# Substitutions at the interface between a nanobody and DNA polymerase subunit beta

The surface that the binder covers combines a largely nonpolar helical face, a neighbouring strand, and several charged side chains around the margin. It belongs to the target, DNA polymerase subunit beta from an Acidobacteriota bacterium, whose sequence here may represent a single domain. The binder is a nanobody (VHH) of 112 residues.

Target sequence: MDALPPLIAGKLPEVRALCEKYHVKRLGVFGSVAKGTFDPERSDIDFVVEFDEDPTNTRYGWGGRLLAILSDLENVFGRKVDVVERRAIENPYFHQVLALTERPVYERTRAA

Starting nanobody: EVQLVESGGGLVQAGGSLRLSCVASGITISHNMLAWYRQPPGNERDWVATILYGRTDYADSVKGRFTVSRDNAKNTLYLQMNSLEPEDTATYYCWDQNNRIWGQGTLVTVSS

Modelled complex:
Amino acid sequence: MDALPPLIAGKLPEVRALCEKYHVKRLGVFGSVAKGTFDPERSDIDFVVEFDEDPTNTRYGWGGRLLAILSDLENVFGRKVDVVERRAIENPYFHQVLALTERPVYERTRAA
Amino acid sequence: EVQLVESGGGLVQAGGSLRLSCVASGITISHNMLAWYRQPPGNERDWVATILYGRTDYADSVKGRFTVSRDNAKNTLYLQMNSLEPEDTATYYCWDQNNRIWGQGTLVTVSS
Repeated sequence: MDALPPLIAGKLPEVRALCEKYHVKRLGVFGSVAKGTFDPERSDIDFVVEFDEDPTNTRYGWGGRLLAILSDLENVFGRKVDVVERRAIENPYFHQVLALTERPVYERTRAA
Repeated sequence: EVQLVESGGGLVQAGGSLRLSCVASGITISHNMLAWYRQPPGNERDWVATILYGRTDYADSVKGRFTVSRDNAKNTLYLQMNSLEPEDTATYYCWDQNNRIWGQGTLVTVSS
């Protein structure tokens, strides 16, 4: 399993804080990072996210959290990011691409 | 030129209904992640609804009263707003995440 690009690895504390803020269950990267074509100066960063249930669920659903975390990740990385919600993906070919290329960035651990 | 153009806003009494339209030109929105936001006077822009593939989600404050939909043949995103309340007064914006563009906004005023 390949290591994350330095640009992403250097921001892991900030990314973790966002995942905690938005109750993310899992966050991964895919696309150019998996193909070895990532250009640190020009490439968008492609994330796939799965949300946990929001215990407050009174302010944001998955749709609001998806858009909000995208904005915050763009601020963290200073570039365009794309964020796809894992459960919204219906294309089986895309699921295969994720299974082969996705690199984990964050996974929520059960409380110790 | 790529643009989103909202329409359908206006003055309505509490309890009334409005349907907002967001017509896309220069792009096809049929598979895009689309959202409605609103900006109440003197406040920040708040998320209202998201549509992604065949799934929809809503802010709790509008759930059960607002319905987001799209008509791919007309390249148009809709927001049906029922049981409007004065607190729904805002400028409503559509957002296309895939193309990273906002519409110009349409003002909705709900009088008591």

Residues are numbered sequentially along each chain, without an antibody numbering scheme. Initially, the nanobody's CDR1 loop and framework lie against the target helix around Gly63 to Leu67, CDR2 spans target Trp62 and Ala88, and CDR3 reaches target Glu74 and Asp82.

All structures and effects on binding are computed, not measured. Each mutant carries one substitution and is compared with the parent, the best design up to that point.

## Q97R

Binder Gln97, in CDR3, only grazes target Leu67, Leu70 and Asp82. With arginine in its place, the mutant is predicted to underperform the parent and is set aside. No reliable pose emerges, so the contacts of Arg97 cannot explain the result.

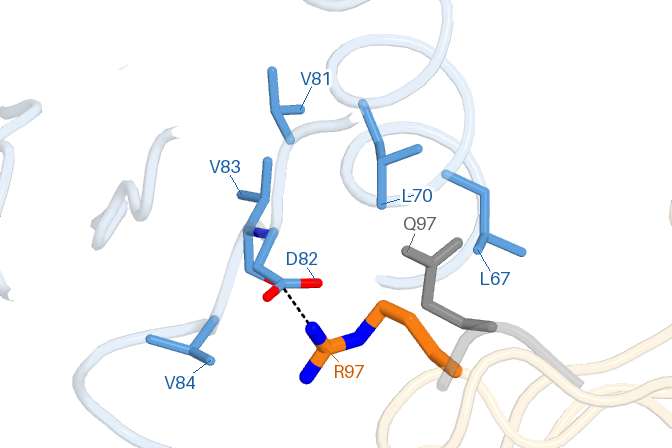
Q97R near target Leu67, Leu70 and Asp82, with the old side chain in gray, the new one in orange and target residues in blue. In every panel, a dashed line is a polar contact in that particular model; a bond that most other predictions lack is treated as absent in the text.

## R100F

Binder Arg100, in CDR3, forms salt bridges with target Glu74 and Asp82, hydrogen-bonds to the Val81 backbone and rests against the like-charged Lys80. R100F is predicted to make the nanobody bind worse, and the parent stays. The mutant cannot be placed with confidence, but phenylalanine can supply neither the charge nor the side-chain hydrogen bonding of arginine, which is the likely cost.

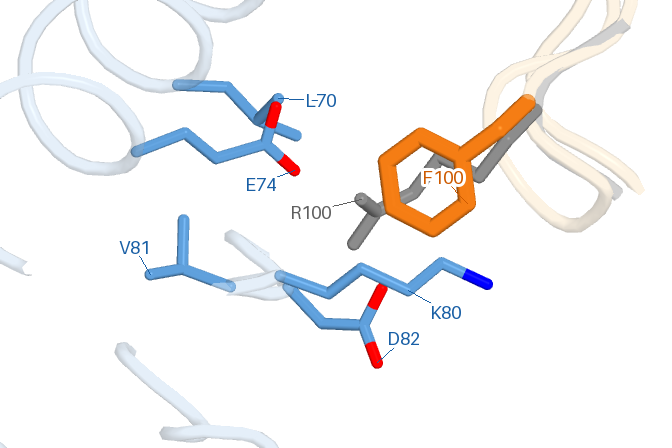
R100F, with the mutant laid onto the parent's pose, near target Glu74, Lys80, Val81 and Asp82.

## M33F

Binder Met33, in CDR1, lies against target Leu66 and Leu67. M33F is expected to give a tighter binder, and this mutant becomes the parent. Phe33 touches the same leucines, while binder Gln97 settles against target Leu67. A broad, rigid ring probably covers this hydrophobic patch better than a flexible methionine does.

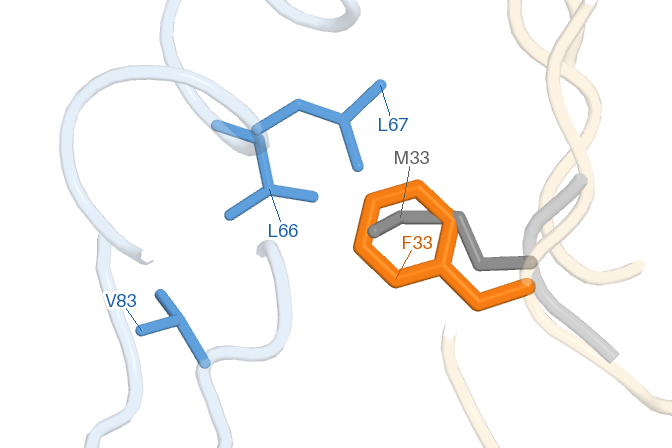
M33F beside target Leu66, Leu67 and Val83.

## Q97M

Binder Gln97 now rests on target Leu67 and Leu70. In the Q97M mutant, predicted recognition of the target is far poorer, so glutamine is kept. The model yields no trustworthy arrangement of the complex, leaving it unclear why a nonpolar side chain fares so badly beside these leucines.

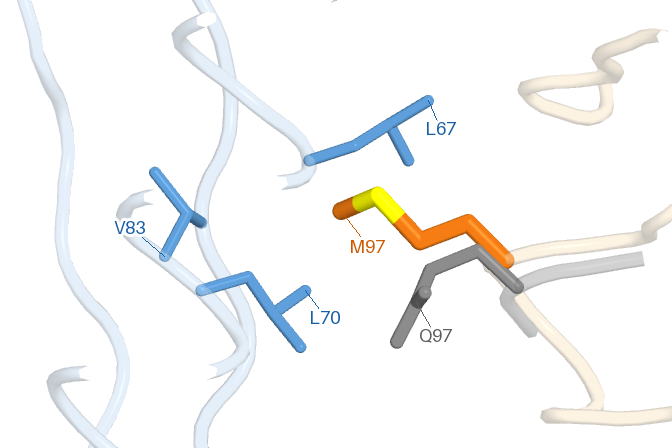
Q97M near target Leu67, Leu70 and Val83.

## R55M

Binder Arg55, in CDR2, lies along target Trp62, Arg87 and Ala88 and forms a salt bridge with Glu85. If R55M is introduced, binding is predicted to weaken, and the parent stands. Met55 preserves the packing but not the salt bridge, which suggests that the charge contributes something an uncharged chain cannot replace.

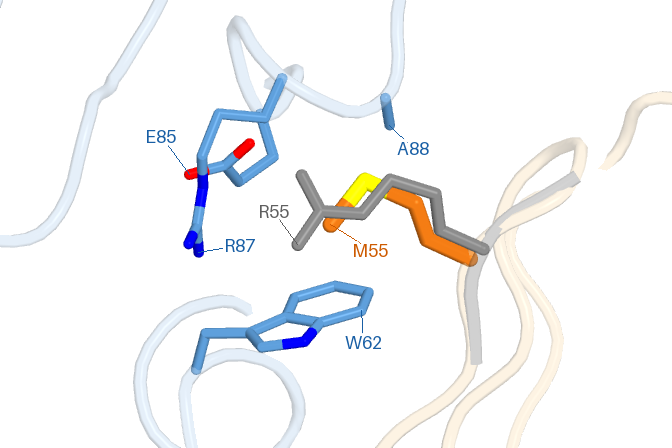
R55M among target Trp62, Glu85, Arg87 and Ala88.

## R100D

R100D reverses the charge of the binder residue that pairs with target Glu74 and Asp82. Predicted affinity declines, and the substitution is dropped. The nanobody adopts a different pose, in which Asp100 forms a salt bridge with target Arg16. Repulsion from the acidic residues plausibly disfavors the original arrangement.

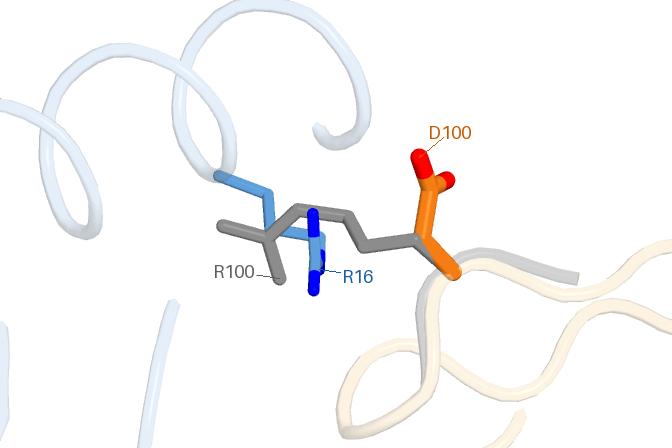
R100D near target Arg16, with the parent laid onto the mutant's pose.

## L52Q

Binder Leu52, in CDR2, makes nonpolar contact with target Trp62 and Ala88. The L52Q mutant is computed to outperform the parent and replaces it. Gln52 hydrogen-bonds to the backbone of target Val83 and Glu85 and touches Val84 and Ala88. Elsewhere, binder Phe33 gains target Leu70, while binder Asp57 and Gln97 lose their packing against Gly61 and Leu67, respectively. The amide, both a donor and an acceptor, probably satisfies backbone groups on the target strand that leucine cannot.

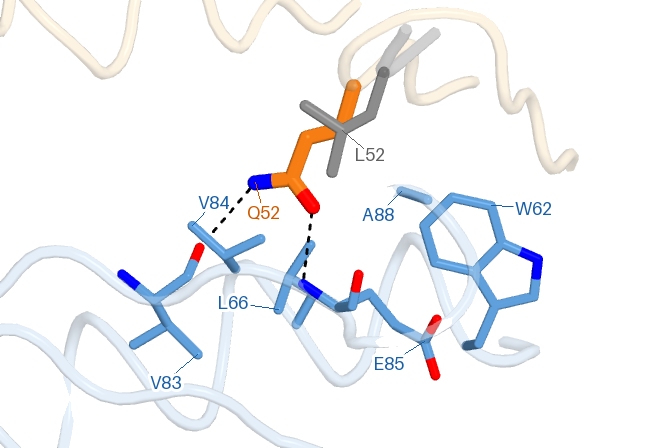
L52Q beside target Trp62, Val83, Val84, Glu85 and Ala88.

## Y53L

Binder Tyr53, in CDR2, covers target Ala88, Ile89 and Phe94. With Y53L, the nanobody is predicted to bind about as well as before, and tyrosine is retained. Leu53 keeps Ala88 and Ile89 but not Phe94, and binder Gln52 loses its contact with Ala88. A smaller hydrophobic group appears sufficient here.

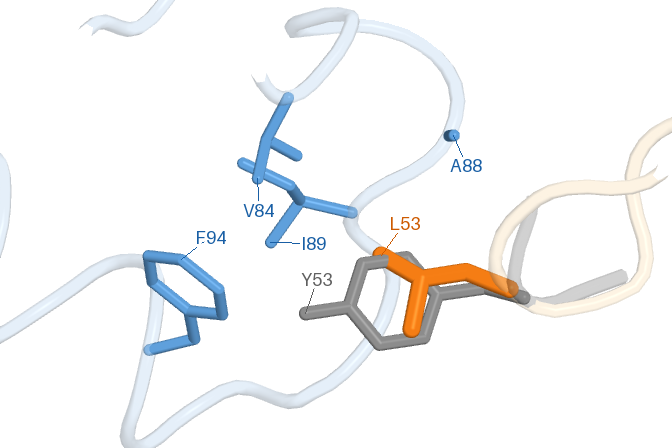
Y53L near target Ala88, Ile89 and Phe94.

## G54S

Binder Gly54, in CDR2, has only marginal contact with target Glu90. G54S is expected to give a much looser binder and is rejected. Ser54 gains a hydrogen bond to Glu90, and binder Asp57 regains target Gly61, so the contacts do not account for the loss. The loop may need a backbone conformation that glycine adopts more easily.

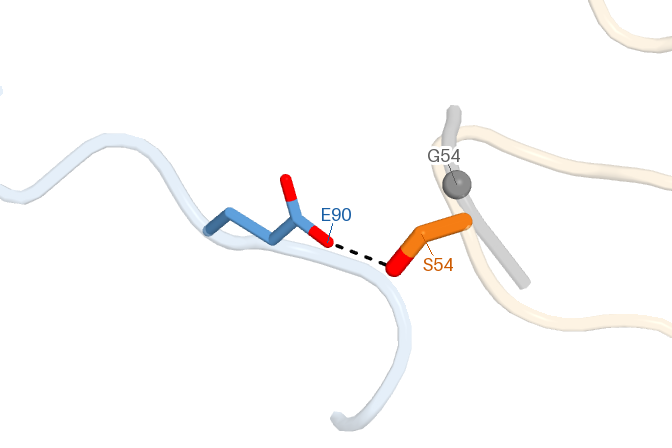
G54S beside target Glu90.

## T50V

Binder Thr50, in CDR2, sits against target Trp62 and Gly63 and hydrogen-bonds to the Gly63 backbone. In the T50V mutant, modelled recognition is better, and valine is carried forward. Val50 gives up the hydrogen bond but keeps the packing and extends it to target Leu67. Exchanging a hydroxyl for a methyl group probably suits this nonpolar helical face.

Adjustments nearby may also contribute. Binder Gln52 now touches target Trp62, binder Thr56 makes a backbone hydrogen bond to the same residue, and binder Arg55 adds a salt bridge to target Glu53. Framework residues Tyr37 and Trp47 lose contact with target Leu67 and Tyr60, respectively.

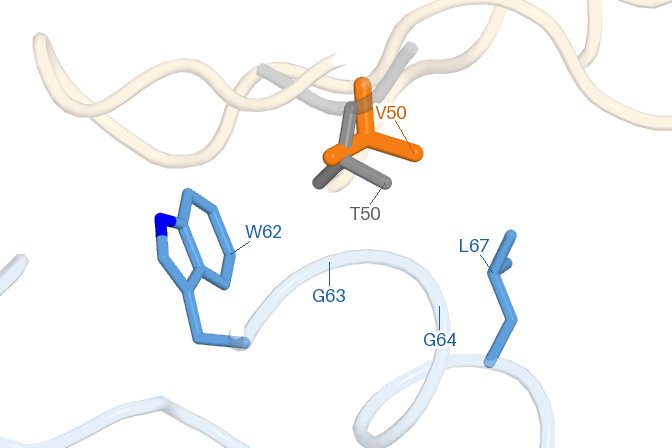
T50V against target Trp62, Gly63, Gly64 and Leu67.

## Q97M with Gln52 and Val50 present

In this parent, binder Gln97 leans on target Leu70. If Q97M is introduced here, binding is again predicted to weaken, and glutamine stays. Met97 touches target Leu70 and Asp82, binder Trp95 gains target Leu67 and Leu70, and binder Asp57 gains target Gly61. These added contacts do not explain the decline, although a neutral polar amide may better suit a position between a leucine and an aspartate.

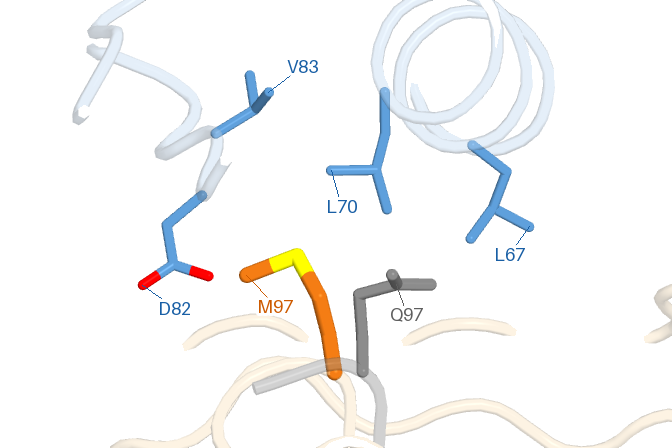
Q97M near target Leu67, Leu70, Asp82 and Val83.

## Y53L with Val50 present

Binder Tyr53 now contacts target Ala88 and Ile89. Computed affinity for Y53L shows no real departure from the parent, which remains in place. Leu53 reaches the same residues, although binder Gln52 again loses Ala88. As before, the aromatic ring and its hydroxyl seem dispensable.

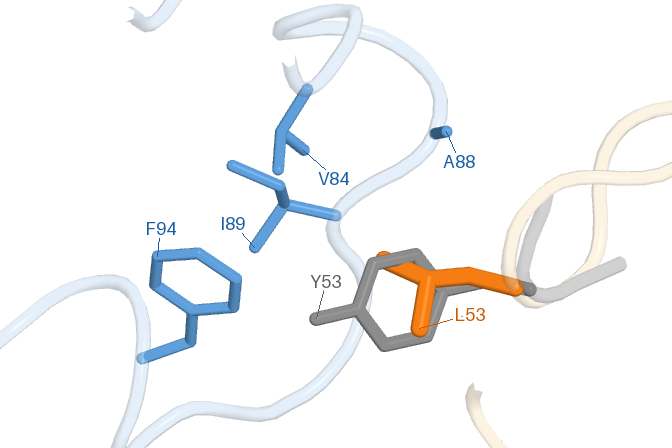
Y53L beside target Val84, Ala88, Ile89 and Phe94.

## N98M

Binder Asn98, in CDR3, makes a backbone hydrogen bond to target Lys80. The N98M mutant is predicted to underperform the parent and is not kept. Met98 only brushes Lys80, and the hydrogen bond is gone. Asparagine may help hold the loop in the shape that this bond requires.

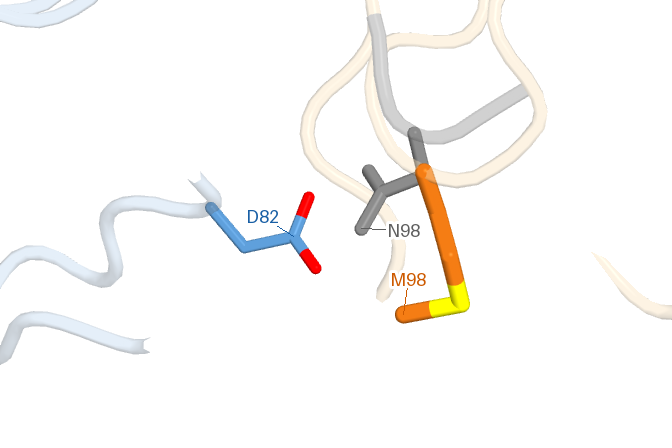
N98M near target Asp82.

## R55T

Binder Arg55 now pairs with target Glu53 and Glu85 while lying against Trp62, Arg87 and Ala88. R55T makes the nanobody bind worse in the prediction, so arginine remains. The shorter Thr55 touches Trp62 and Ala88 but loses Arg87 and the salt bridges. Together with R55M, this points to positive charge as the feature that matters.

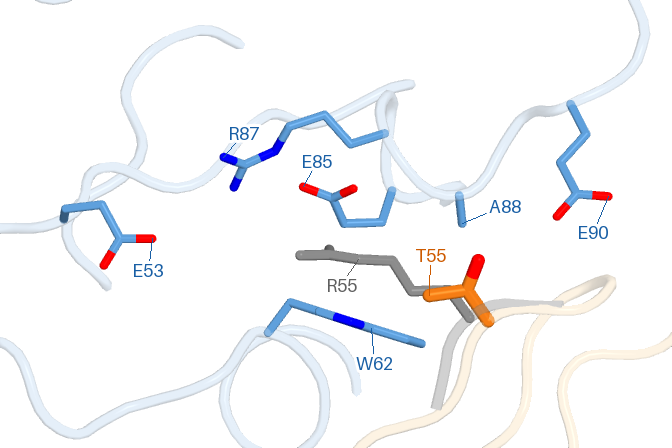
R55T among target Glu53, Trp62, Glu85, Arg87 and Ala88.

## Y53N

Y53N puts a small polar amide where binder Tyr53 covers target Ala88 and Ile89. The mutant is expected to be a far looser binder and is discarded. Asn53 hydrogen-bonds to the Ala88 backbone and touches Glu90, but leaves Ile89. Binder Gln52 loses its packing against target Trp62 and Val84 and its hydrogen bond to Val83, while binder Phe33 and Asp57 gain target Trp62 and Gly61, respectively. Hydrophobic bulk at position 53 may therefore help seat its neighbour as well as cover the target.

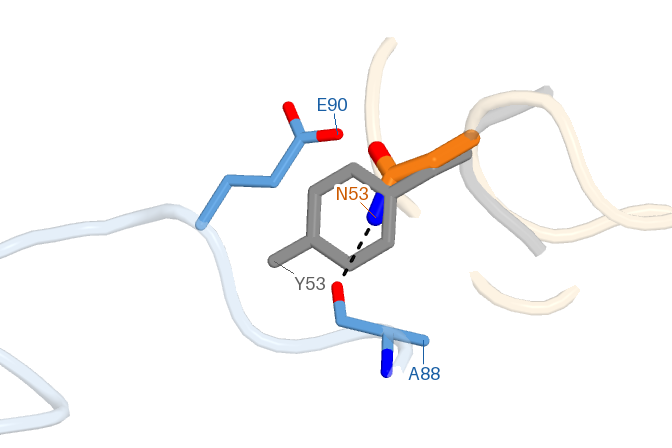
Y53N near target Ala88 and Glu90, with the parent laid onto the mutant's pose.

## N98W

N98W places a large indole at the binder position that makes a backbone hydrogen bond to target Lys80. Predicted affinity falls below that of the parent, which is retained. Trp98 reaches target Val84, binder Gln97 gains hydrogen bonds to target Asp82 and the Val81 backbone, and binder Asp57 touches target Gly61. The Lys80 bond disappears, as it does with methionine, and its loss may outweigh these gains.

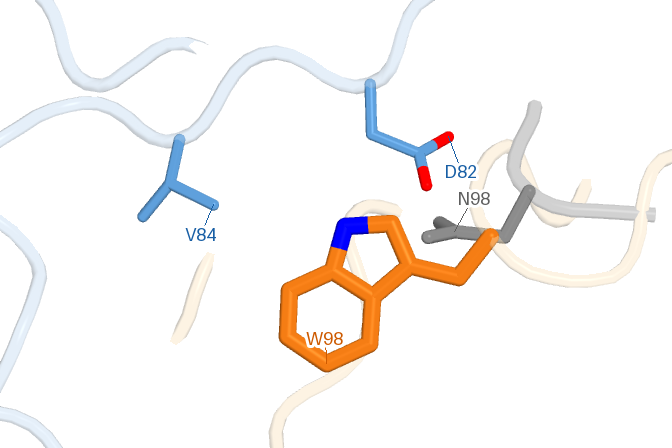
N98W near target Asp82 and Val84.

## Q52W

Binder Gln52 lies among target Trp62, Val84 and Ala88, hydrogen-bonded to the backbone of Val83 and Glu85. The Q52W mutant is computed to underperform the parent by a wide margin and is set aside. Trp52 keeps the packing and extends it to Leu66 and Glu85, but the hydrogen bonds vanish. Binder Phe33, Tyr37 and Asp57 also gain contacts. The extra packing apparently cannot compensate for covering the strand's polar backbone without bonding to it.

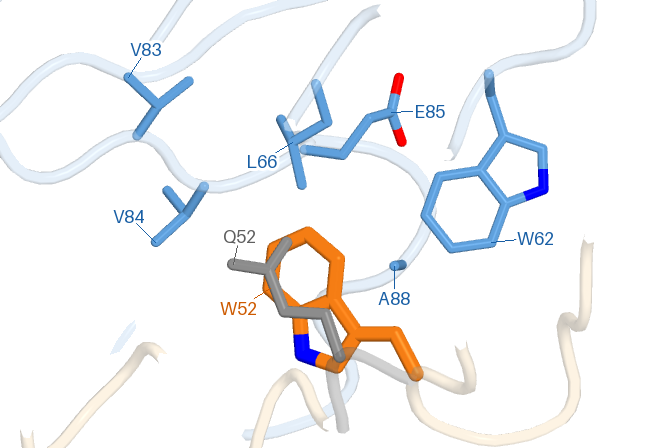
Q52W among target Trp62, Leu66, Val83, Val84, Glu85 and Ala88.

## F33N

Binder Phe33 rests on target Leu66 and Leu67. In the F33N mutant, predicted recognition is poorer, and phenylalanine stays. Asn33 scarcely reaches target Leu66 and Val83, although binder Ala35 and Tyr37 now meet target Leu67 and binder Asp57 meets Gly61. The preference for phenylalanine over both methionine and asparagine suggests that this patch rewards a broad nonpolar surface.

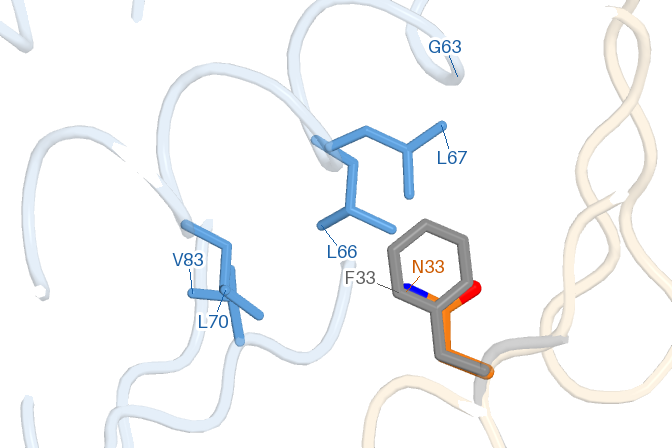
F33N near target Leu66, Leu67, Leu70 and Val83.

## Y53M

Y53M replaces the binder ring that covers target Ala88 and Ile89 with a flexible thioether. If it is introduced, binding is expected to stay about the same, and the parent is unchanged. Met53 keeps these contacts and adds target Phe94. Since tyrosine, leucine and methionine fare alike while asparagine does not, hydrophobic bulk seems to matter more than exact shape.

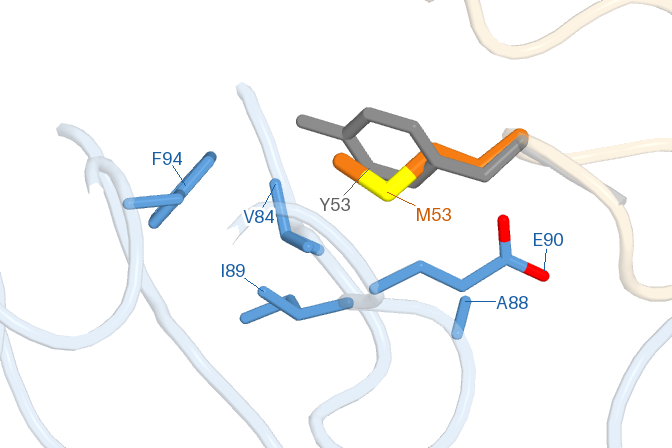
Y53M beside target Ala88, Ile89 and Phe94.

## The design carrying M33F, T50V and L52Q

The best design overall combines M33F, T50V and L52Q. It is predicted to bind far better than the starting nanobody, and its interface is modelled with confidence.

Final nanobody: EVQLVESGGGLVQAGGSLRLSCVASGITISHNFLAWYRQPPGNERDWVAVIQYGRTDYADSVKGRFTVSRDNAKNTLYLQMNSLEPEDTATYYCWDQNNRIWGQGTLVTVSS

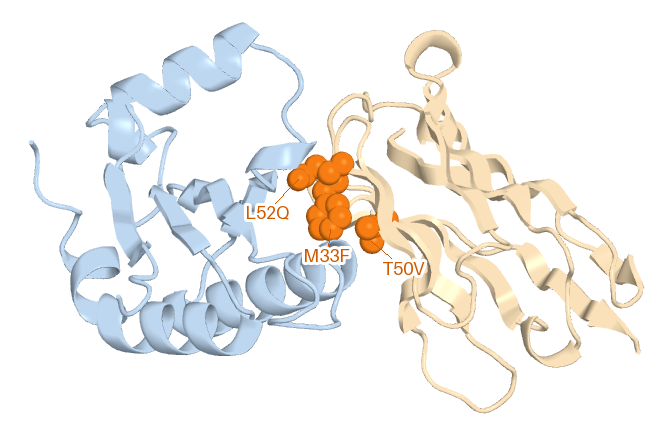
The whole final complex, with the target in pale blue, the binder in pale orange and the side chains changed by M33F, T50V and L52Q as orange spheres.

On the target helix, the predictions favor nonpolar cover: an aromatic ring at binder position 33 over Leu66 and Leu67, and valine at position 50 against Trp62, Gly63 and Leu67. Binder Trp47 adds packing, and binder Thr56 and Asp57 form hydrogen bonds at the start of the helix, although substitutions at these three positions are untested.

Along the target strand, they favor glutamine at binder position 52, whose amide bonds to the Val83 and Glu85 backbone. Beside it, position 53 needs a sizeable hydrophobic side chain over target Ala88 and Ile89, and position 54 does far better as glycine than as serine. At the margins, arginine is preferred at binder position 55, facing target Glu53 and Glu85, and at position 100, facing Glu74 and Asp82. The neutral amides of binder Gln97 and Asn98 are favored over every replacement tried.

The predictions argue against removing either arginine's charge, placing a small polar residue at binder position 33 or 53, and exchanging the amides at 52, 97 or 98 for larger hydrophobic groups. Added contacts alone are a poor guide: the favored design meets the target's nonpolar patches with nonpolar side chains, its exposed backbone with hydrogen bonds, and its acidic residues with positive charge.